Antibody Fv variants against a Bacillus abortive phage infection protein

Target, the abortive phage infection protein from Bacillus: MDKELANTILDQLKNGEIKEYVVTKDVFYTFREVVVNREDFKHFIGNAQRGGQVIYTYSETPRS

Starting Fv, whose residues are marked HC (heavy chain) or LC (light chain) and numbered sequentially along each: VH: EVQLVESGAEVKKPGSSVKVSCKASGDTFSGYEFSWVRQAPGQGLEWMGGIITILDLANYAQKFQGRVTITADESTSTAYMELSSLRSEDTAVYYCARAENDDDEDSVDNFGLDVWGQGTTVTVSS VL: QSALTQPASVSGSLGQSVTISCTGSSSDVTPNMEVSWYQQHPGKAPNLMIYDDKRASGVSNRFSGSKSGNTASLTISGLQAEDEADYYCSSITVKQNIVFGGGTKLTVL

In silico complex, binder last:
């Protein structure tokens, strides 16, 4: 996982090419570093799952 | 209603360690990020680190890297912060705080600390 | 020096408005990141007042937050004696650390 790949994935979530992406905890902070620095940051929902995964989705309505 | 209850005040000698607990009431422990924030007498707030409980994934401020360990026990809904190699400048109130969890969406990307413990006074003296 | 800079103190008279600024370092703080505001009375834990553009639950509409570029502002209108407290801004750094400003003591005259 590098920053370029993370941005590609986030763009794919935004444009609907993928509906969700599973981030494992070993790469979570690398992935989230990219998320929090994006202008559309509040549109991404990271749902933490038992077993050490975070499922990211894109919402048309930003998090309040 | 969520409440965070911290362990009692501690008096420690330099060179020792302290472990503060933070017990969450209610059903809102798993999937949240809990932070530890300290405040020395007459000083401002200082973030030490946090943990996403269900992931058992901690993150630390660089200043505390190597001296602080943050853990979580889901079976007791309790987070812990252990600070080692104590010095007099570690005398402070230690707060646990939970990151804001917005509306109908649980997200690990909320960083506002909406629930705070009462604070644990740690005094480091000879 | 904190990545977030606040004035050490501000003052205002009862019934007036005051604005507290919080300016981020461009090297440590992203321009698109949320800024939160906390109120702290002596001997008490901090209390979340504003996160980004929203008031926290139960917070008076006399409190509002805004942001322009790297500067966030907390505005308190209709000042009351109980508003006298320390106020902290907070945000997340590019390295995903939470940081606090140095705090602003508000005096109500």
């Amino acid at each position: 996982m590098d920053k370029e790949l993370a941005n590609t994935i986030l763009d794919q979530l935004k444009n609907g090419e993928i509906k969700e992406y599973v981030v494992t905890k070993d790469v979570f902070y690398t992935f989230r570093e990219v998320v929090v620095n994006r202008e559309d940051f509040k549109h991404f929902i990271g749902n933490a799952q038992r077993g050490g995964q975070v499922i990211y989705t894109y919402s048309e309505t930003p998090r309040s | 209603e969520v409440q965070l209850v911290e362990s009692g005040a501690e008096v420690k000698k330099p060179g020792s360690s302290v472990k503060v607990s933070c017990k969450a009431s209610g059903d809102t422990f798993s999937g949240y990020e809990f932070s530890w924030v300290r405040q020395a007498p007459g000083q401002g707030l200082e973030w030490m680190g946090g943990i996403i409980t269900i992931l058992d994934l901690a993150n630390y401020a660089q200043k505390f890297q190597g001296r602080v360990t943050i853990t979580a026990d889901e079976s007791t809904s309790t987070a812990y912060m252990e600070l080692s190699s104590l010095r007099s400048e570690d005398t402070a109130v230690y707060y646990c705080a939970r990151a804001e969890n917005d509306d109908d969406e649980d997200s690990v990307d909320n960083f506002g600390l909406d629930v705070w413990g009462q604070g644990t006074t740690v005094t480091v003296s000879s | 020096q904190s990545a977030l800079t606040q004035p050490a103190s501000v003052s205002g008279s009862l019934g007036q408005s005051v604005t507290i600024s919080c300016t981020g370092s461009s090297s440590d703080v992203t321009p698109n990141m949320e800024v939160s505001w906390y109120q702290q009375h002596p001997g008490k834990a901090p209390n979340l007042m504003i996160y980004d553009d929203k008031r926290a639950s139960g917070v008076s509409n006399r409190f509002s937050g805004s942001k322009s570029g790297n500067t966030a502002s907390l505005t308190i209108s209709g000042l009351q004696a109980e508003d006298e407290a320390d106020y902290y801004c907070s945000s997340i750094t590019v390295k995903q650390n939470i940081v606090f400003g140095g705090g602003t003591k508000l005096t109500v005259l």

Every structure here is predicted and every outcome comes from comparing modelled interfaces, so nothing is measured.

1. HC Phe111 in CDR-H3 rests against target Arg32, Val36 and Phe41. How does HC Phe111→Leu alter the interaction? The predicted interaction is essentially unaltered, so the starting design remains the incumbent, the best so far. Leucine makes no steady contact, and HC Ser107 loses its hydrogen bond to target Gly46. Gains elsewhere, including a hydrogen bond from HC Ser30 to target Arg50, may compensate.

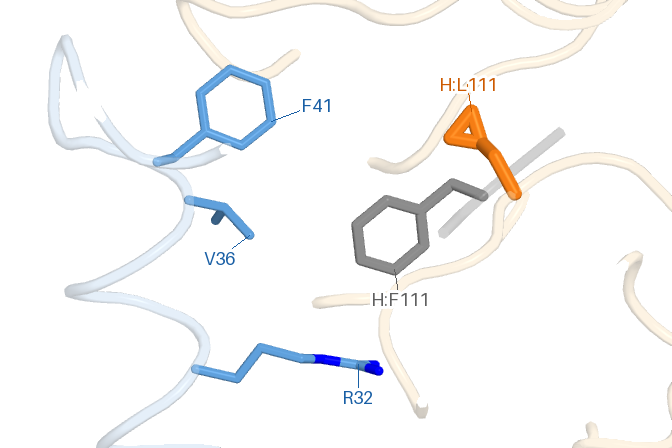
HC Phe111→Leu with target Arg32, Val36 and Phe41, the old side chain in gray, the new in orange and the target residues in blue. In every panel, a dashed line is a polar contact in that particular model; the discussion ignores those that don't recur across predictions.

2. HC Asp102 in CDR-H3 has no lasting contact with the target. Does HC Asp102→Tyr strengthen, weaken or preserve binding? It preserves binding, by this prediction, and the incumbent stays. The ring reaches target Ser64, but this last residue of the chain may be too mobile to offer much grip.

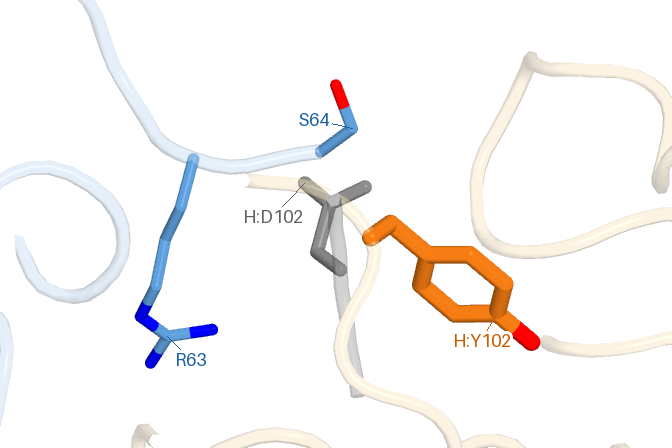
HC Asp102→Tyr with target Arg63 and Ser64.

3. Is HC Asp102→Ser, at the same unengaged position, likely to hurt the interaction? No, the interaction is expected to stay the same, and the incumbent is kept. Serine only grazes target Ser64. With acidic, aromatic and small polar residues ranking alike, this position seems permissive.

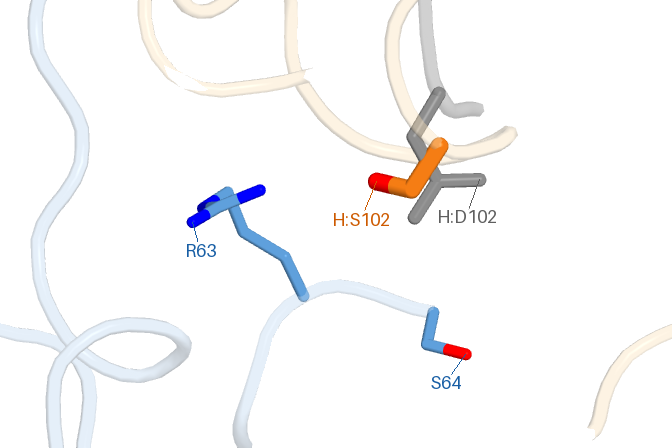
HC Asp102→Ser with target Arg63 and Ser64.

4. HC Asp106 in CDR-H3 brushes target Gly46 and Asn47, while LC Thr30 in CDR-L1 brushes target Val36 and Asn37. Can HC Asp106→Glu + LC Thr30→Ile out-bind the incumbent? No, the model gives a tie, and neither replacement is kept. The glutamate remains peripheral. Isoleucine settles against target Val36 and Asn37, a nonpolar gain that brings the pair no evident advantage.

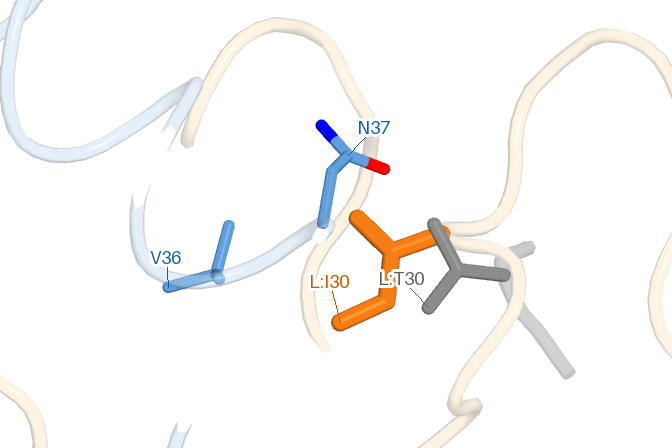
LC Thr30→Ile with target Val36 and Asn37.

5. HC Ala58 in CDR-H2 skims target Tyr29, and LC Glu34 in CDR-L1 forms a salt bridge with target Lys42. Does HC Ala58→Leu + LC Glu34→Asp gain or lose affinity? Neither; predicted affinity is about unchanged, and the incumbent stands. The shorter aspartate gives up the bridge and meets target Phe41. HC Leu58 gains a backbone hydrogen bond to target Tyr29 as HC Leu57 loses one, suggesting an even trade.

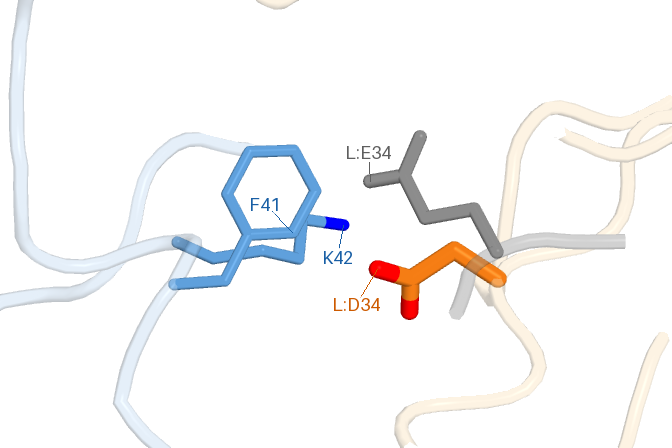
LC Glu34→Asp with target Phe41 and Lys42.

6. HC Val108 in CDR-H3 lies against target Phe28 and Gly46, its backbone hydrogen-bonded to target Arg32 and Gly46. How does HC Val108→Asp alter the interaction? The modelled interaction is diminished, and the candidate is dropped. The pose shifts, aspartate merely grazes target Ser64, and HC Glu33 loses its salt bridge with target Arg32. Burying a charge beside a phenyl ring is probably too costly.

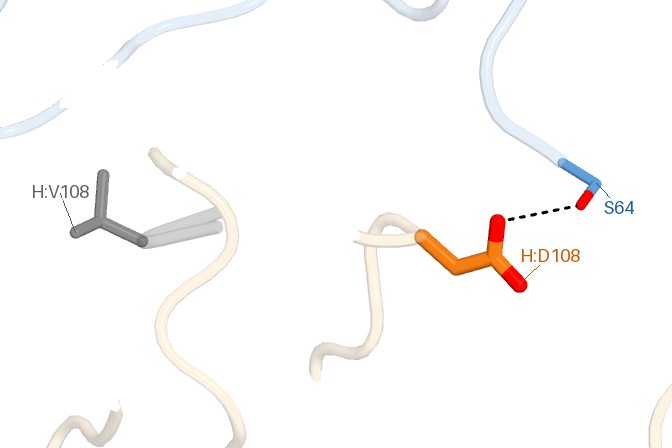
HC Val108→Asp with target Ser64, the old binder overlaid on the new pose.

7. In CDR-H2, HC Ile54 contacts target Ala48, Gln49 and Arg50, and HC Leu57 contacts target Phe28 and Tyr29. Does HC Ile54→Val + HC Leu57→Trp strengthen, weaken or preserve binding? Computed binding is preserved, leaving the incumbent in place. Valine lets go of target Gln49, while tryptophan leaves target Tyr29 and spreads over Thr24, Lys25, Phe28 and Gly52 through Val54. Nearby HC Leu55 loses contacts, perhaps cancelling the wider coverage.

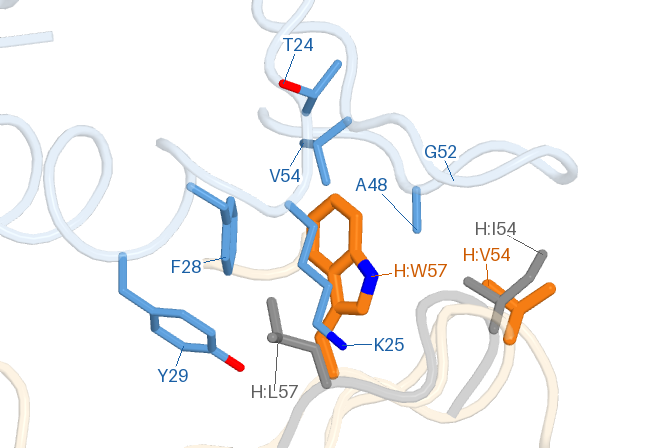
HC Ile54→Val + HC Leu57→Trp with target Thr24, Lys25, Phe28, Tyr29, Ala48, Gly52 and Val54.

8. HC Asp103 in CDR-H3 just reaches target Ser64, and LC Glu34 pairs with target Lys42. Is HC Asp103→Leu + LC Glu34→Tyr likely to hurt the interaction? No, it is predicted to stay level, and the incumbent holds. Leucine remains at the fringe. Tyrosine leans on target Phe41 and Lys42, and that packing may stand in for the lost salt bridge.

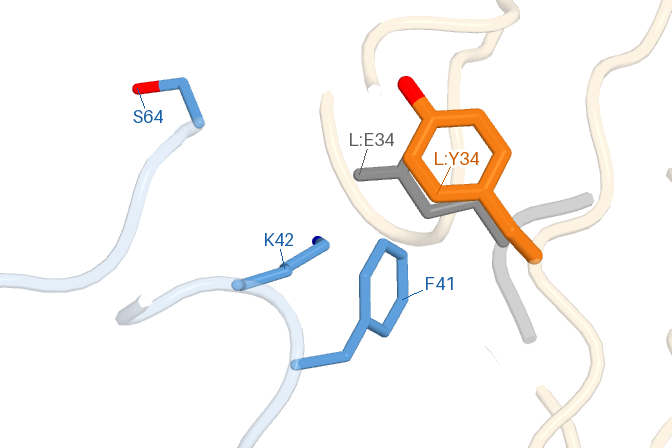
LC Glu34→Tyr with target Phe41, Lys42 and Ser64.

9. HC Ile54 covers target Ala48 through Arg50, while HC Ser107 in CDR-H3 touches target Ile45 and hydrogen-bonds to the Gly46 backbone. Can HC Ile54→Val + HC Ser107→Arg out-bind the incumbent? No, it ties in the prediction and is set aside. Valine again loses target Gln49. Arginine keeps target Ile45 but approaches the like-charged Arg63, a repulsion possibly offset by a new salt bridge from LC Glu34 to that same residue.

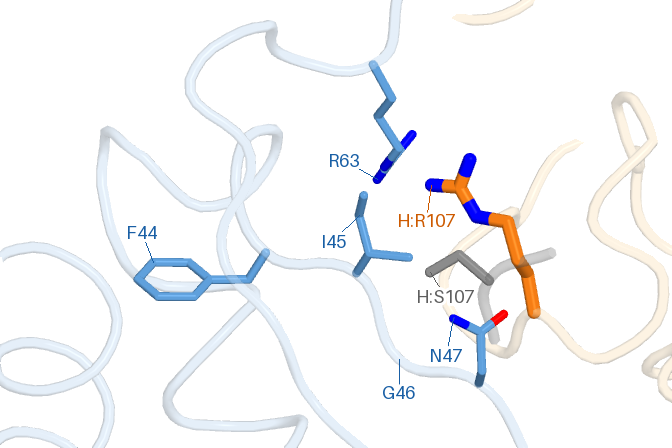
HC Ser107→Arg with target Phe44 through Asn47 and Arg63.

10. HC Ser107 engages target Ile45 and Gly46, and LC Asn32 in CDR-L1 skims target Asn37, Arg38 and Glu39. Does HC Ser107→Tyr + LC Asn32→Asp gain or lose affinity? Neither; modelled affinity is much the same, so the incumbent continues. Tyrosine lies along target Ile45 and Asn47, and aspartate meets target Phe41 and forms a salt bridge with Lys42. Losing the serine's hydrogen bond may counter these gains.

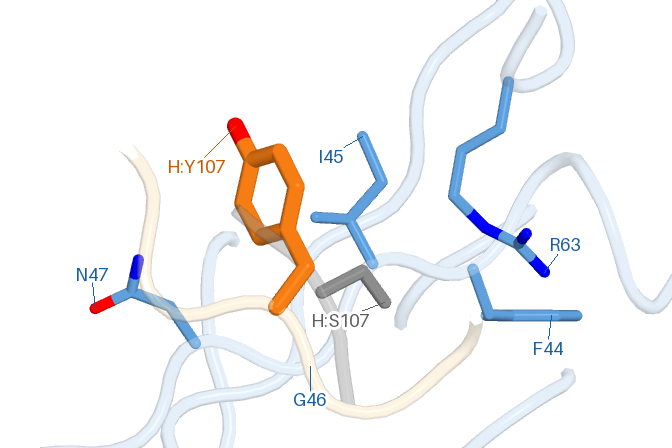
HC Ser107→Tyr with target Phe44 through Asn47 and Arg63.

11. HC Glu105 in CDR-H3 rests on target Ile45. How does HC Glu105→Arg alter the interaction? The predicted interaction is enhanced, and this candidate becomes the incumbent. Arginine keeps that contact and adds hydrogen bonds to target Ser59 and the backbone of target Thr61 and Pro62. Its reach and its ability to donate hydrogen bonds, which glutamate lacks, probably suit the target's tail.

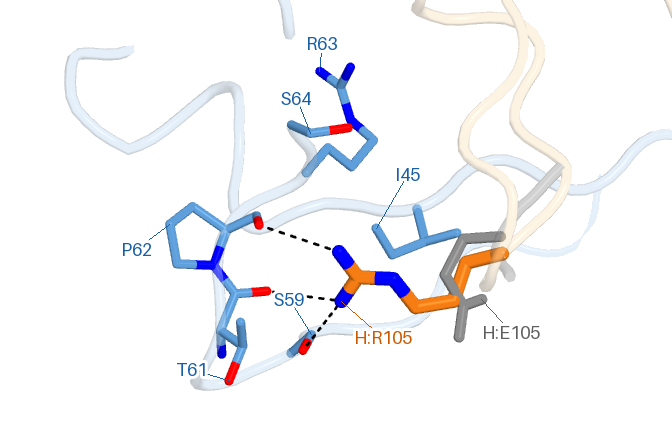
HC Glu105→Arg with target Ile45, Ser59 and Thr61 through Ser64.

12. LC Asp52 in CDR-L2 forms a salt bridge with target Lys42. Does LC Asp52→Ser strengthen, weaken or preserve binding? It preserves predicted binding and is not adopted. Serine scarcely reaches the lysine, so this bridge appears dispensable, perhaps because LC Glu34 offers another acidic partner.

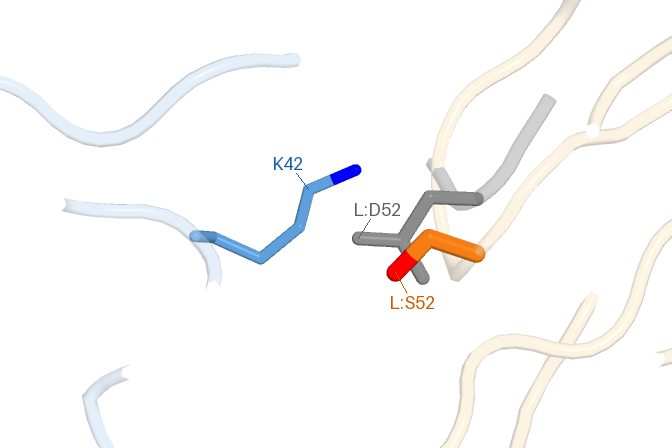
LC Asp52→Ser with target Lys42.

13. In the incumbent, LC Asn32 sits against target Phe41. Is LC Asn32→Ser likely to hurt the interaction? No, the computed interaction stays about the same, and asparagine is retained. The smaller serine hardly meets the ring, suggesting that this contact contributes little.

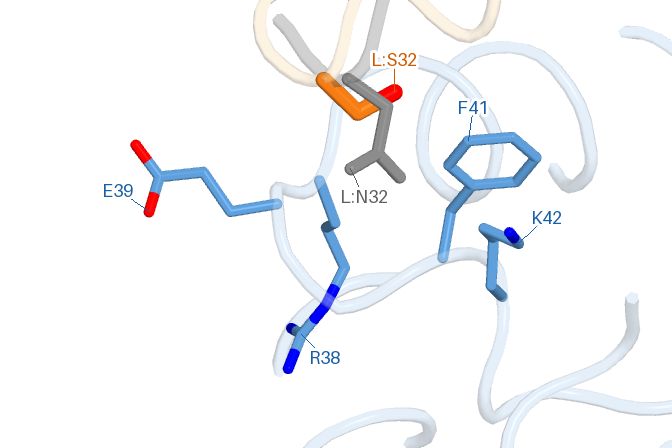
LC Asn32→Ser with target Arg38, Glu39, Phe41 and Lys42.

14. LC Gln96 in CDR-L3 lies against target Arg32 and Glu33, hydrogen-bonding to that arginine and to the target Tyr29 backbone. Can LC Gln96→Gly out-bind the incumbent? Yes, it is predicted to, and the replacement is carried forward. Glycine gives up those bonds, and HC Arg105 loses its bonds to the target backbone, but LC Ile92 now packs against target Val36 and Phe41. Removing the side chain plausibly lets the loop close on this hydrophobic patch.

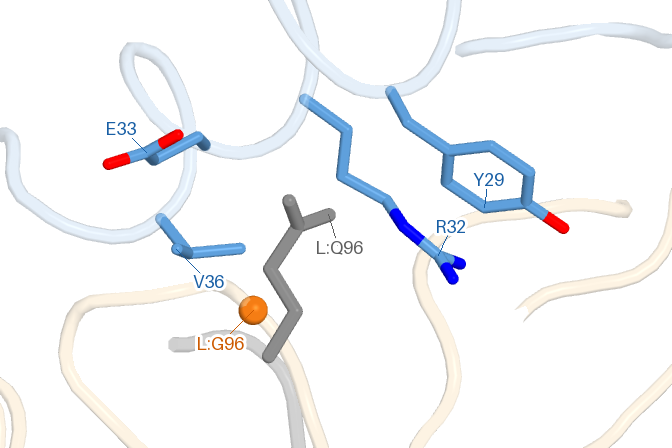
LC Gln96→Gly with target Tyr29, Arg32, Glu33 and Val36.

15. HC Glu100 in CDR-H3 has no stable target contact, while LC Lys95 in CDR-L3 forms a salt bridge with target Glu33. Does HC Glu100→Arg + LC Lys95→Gly gain or lose affinity? It gains predicted affinity and takes over as incumbent. Arginine hydrogen-bonds to the target Ser64 backbone, HC Asp102 meets target Arg63, and glycine forfeits the bridge. A better hold on the tail or a freer loop could be responsible, but neither replacement is tested alone.

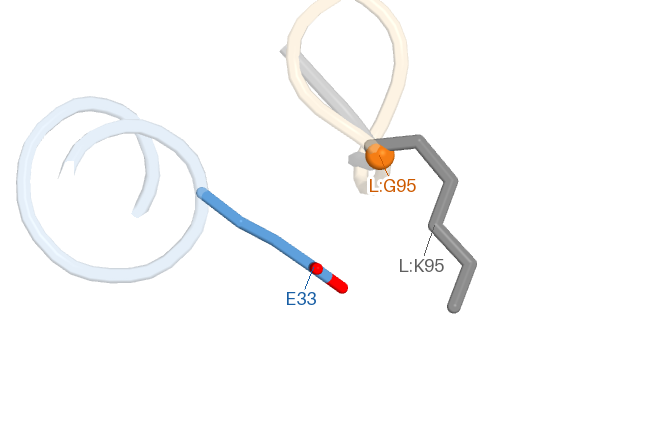
LC Lys95→Gly with target Glu33.

16. LC Glu34 now contacts target Phe41 as well as pairing with target Lys42. How does LC Glu34→Asp alter the interaction? It leaves the modelled interaction about unaltered, and the incumbent stays. Aspartate keeps both the ring contact and the salt bridge, so either acid seems adequate here.

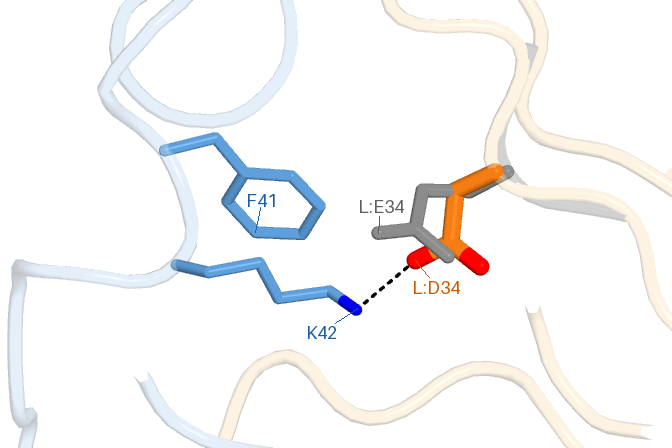
LC Glu34→Asp with target Phe41 and Lys42.

17. LC Gly96 lightly touches target Arg32 and Val36. Does LC Gly96→Tyr strengthen, weaken or preserve binding? It weakens binding greatly, by this prediction, and glycine is kept. Tyrosine packs against target Arg32 and hydrogen-bonds to it, but HC Phe111 loses target Arg32 and Val36, and LC Ile92 also loses that valine. The bulky ring probably wedges the hydrophobic surfaces apart.

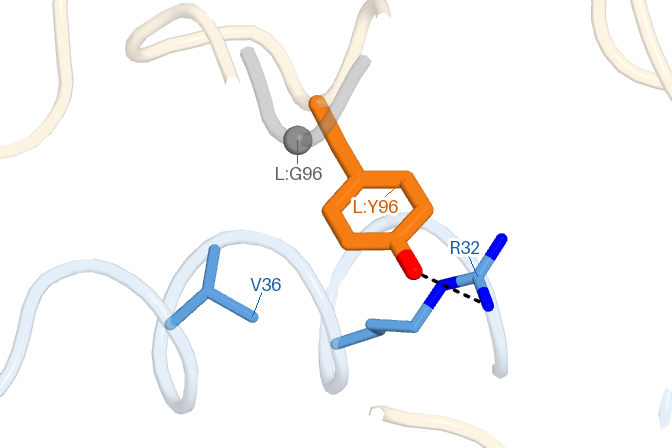
LC Gly96→Tyr with target Arg32 and Val36.

The best design overall is candidate 15, which carries HC Glu100→Arg + HC Glu105→Arg + LC Lys95→Gly + LC Gln96→Gly. It ranks far above the start, with a confidently predicted interface.

Its sequence: VH: EVQLVESGAEVKKPGSSVKVSCKASGDTFSGYEFSWVRQAPGQGLEWMGGIITILDLANYAQKFQGRVTITADESTSTAYMELSSLRSEDTAVYYCARARNDDDRDSVDNFGLDVWGQGTTVTVSS VL: QSALTQPASVSGSLGQSVTISCTGSSSDVTPNMEVSWYQQHPGKAPNLMIYDDKRASGVSNRFSGSKSGNTASLTISGLQAEDEADYYCSSITVGGNIVFGGGTKLTVL

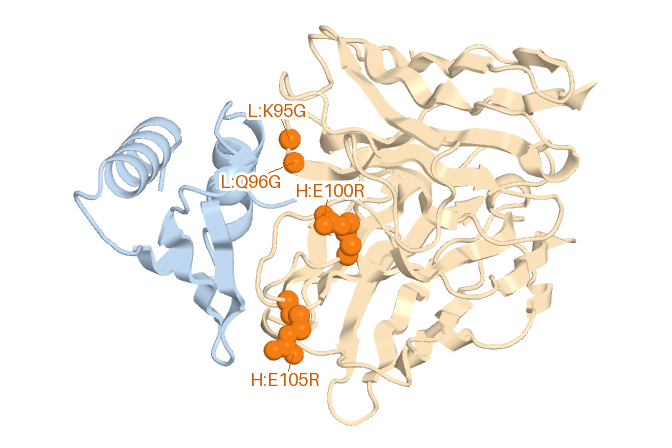
The final complex, with the target in pale blue, the binder in pale orange and side chains that differ from the start as orange spheres.

Against this target, the predictions favor nonpolar packing surrounded by polar contacts. HC Val108 covers target Phe28 and pairs with the target Gly46 backbone, while HC Ile52, Ile54, Leu55 and Leu57 cover that ring and the surface beside it. HC Phe111 and LC Ile92 share target Val36 and Phe41, although leucine is tolerated at HC 111 in the starting design. Acids meet the target's basic residues: HC Glu33 and HC Asp109 pair with target Arg32, and LC Glu34 with target Lys42, where no single bridge appears essential.

The predictions also favor glycine at LC 96, arginine at HC 105, and arginine at HC 100 together with glycine at LC 95. Both arginines can reach the target's tail, though HC Arg105 has no steady contact in the final model, leaving its role there unexplained. What they disfavor is aspartate at HC 108 and, above all, bulk at LC 96. Extra contacts at the rim, as with tyrosine at HC 102, often bring no predicted gain.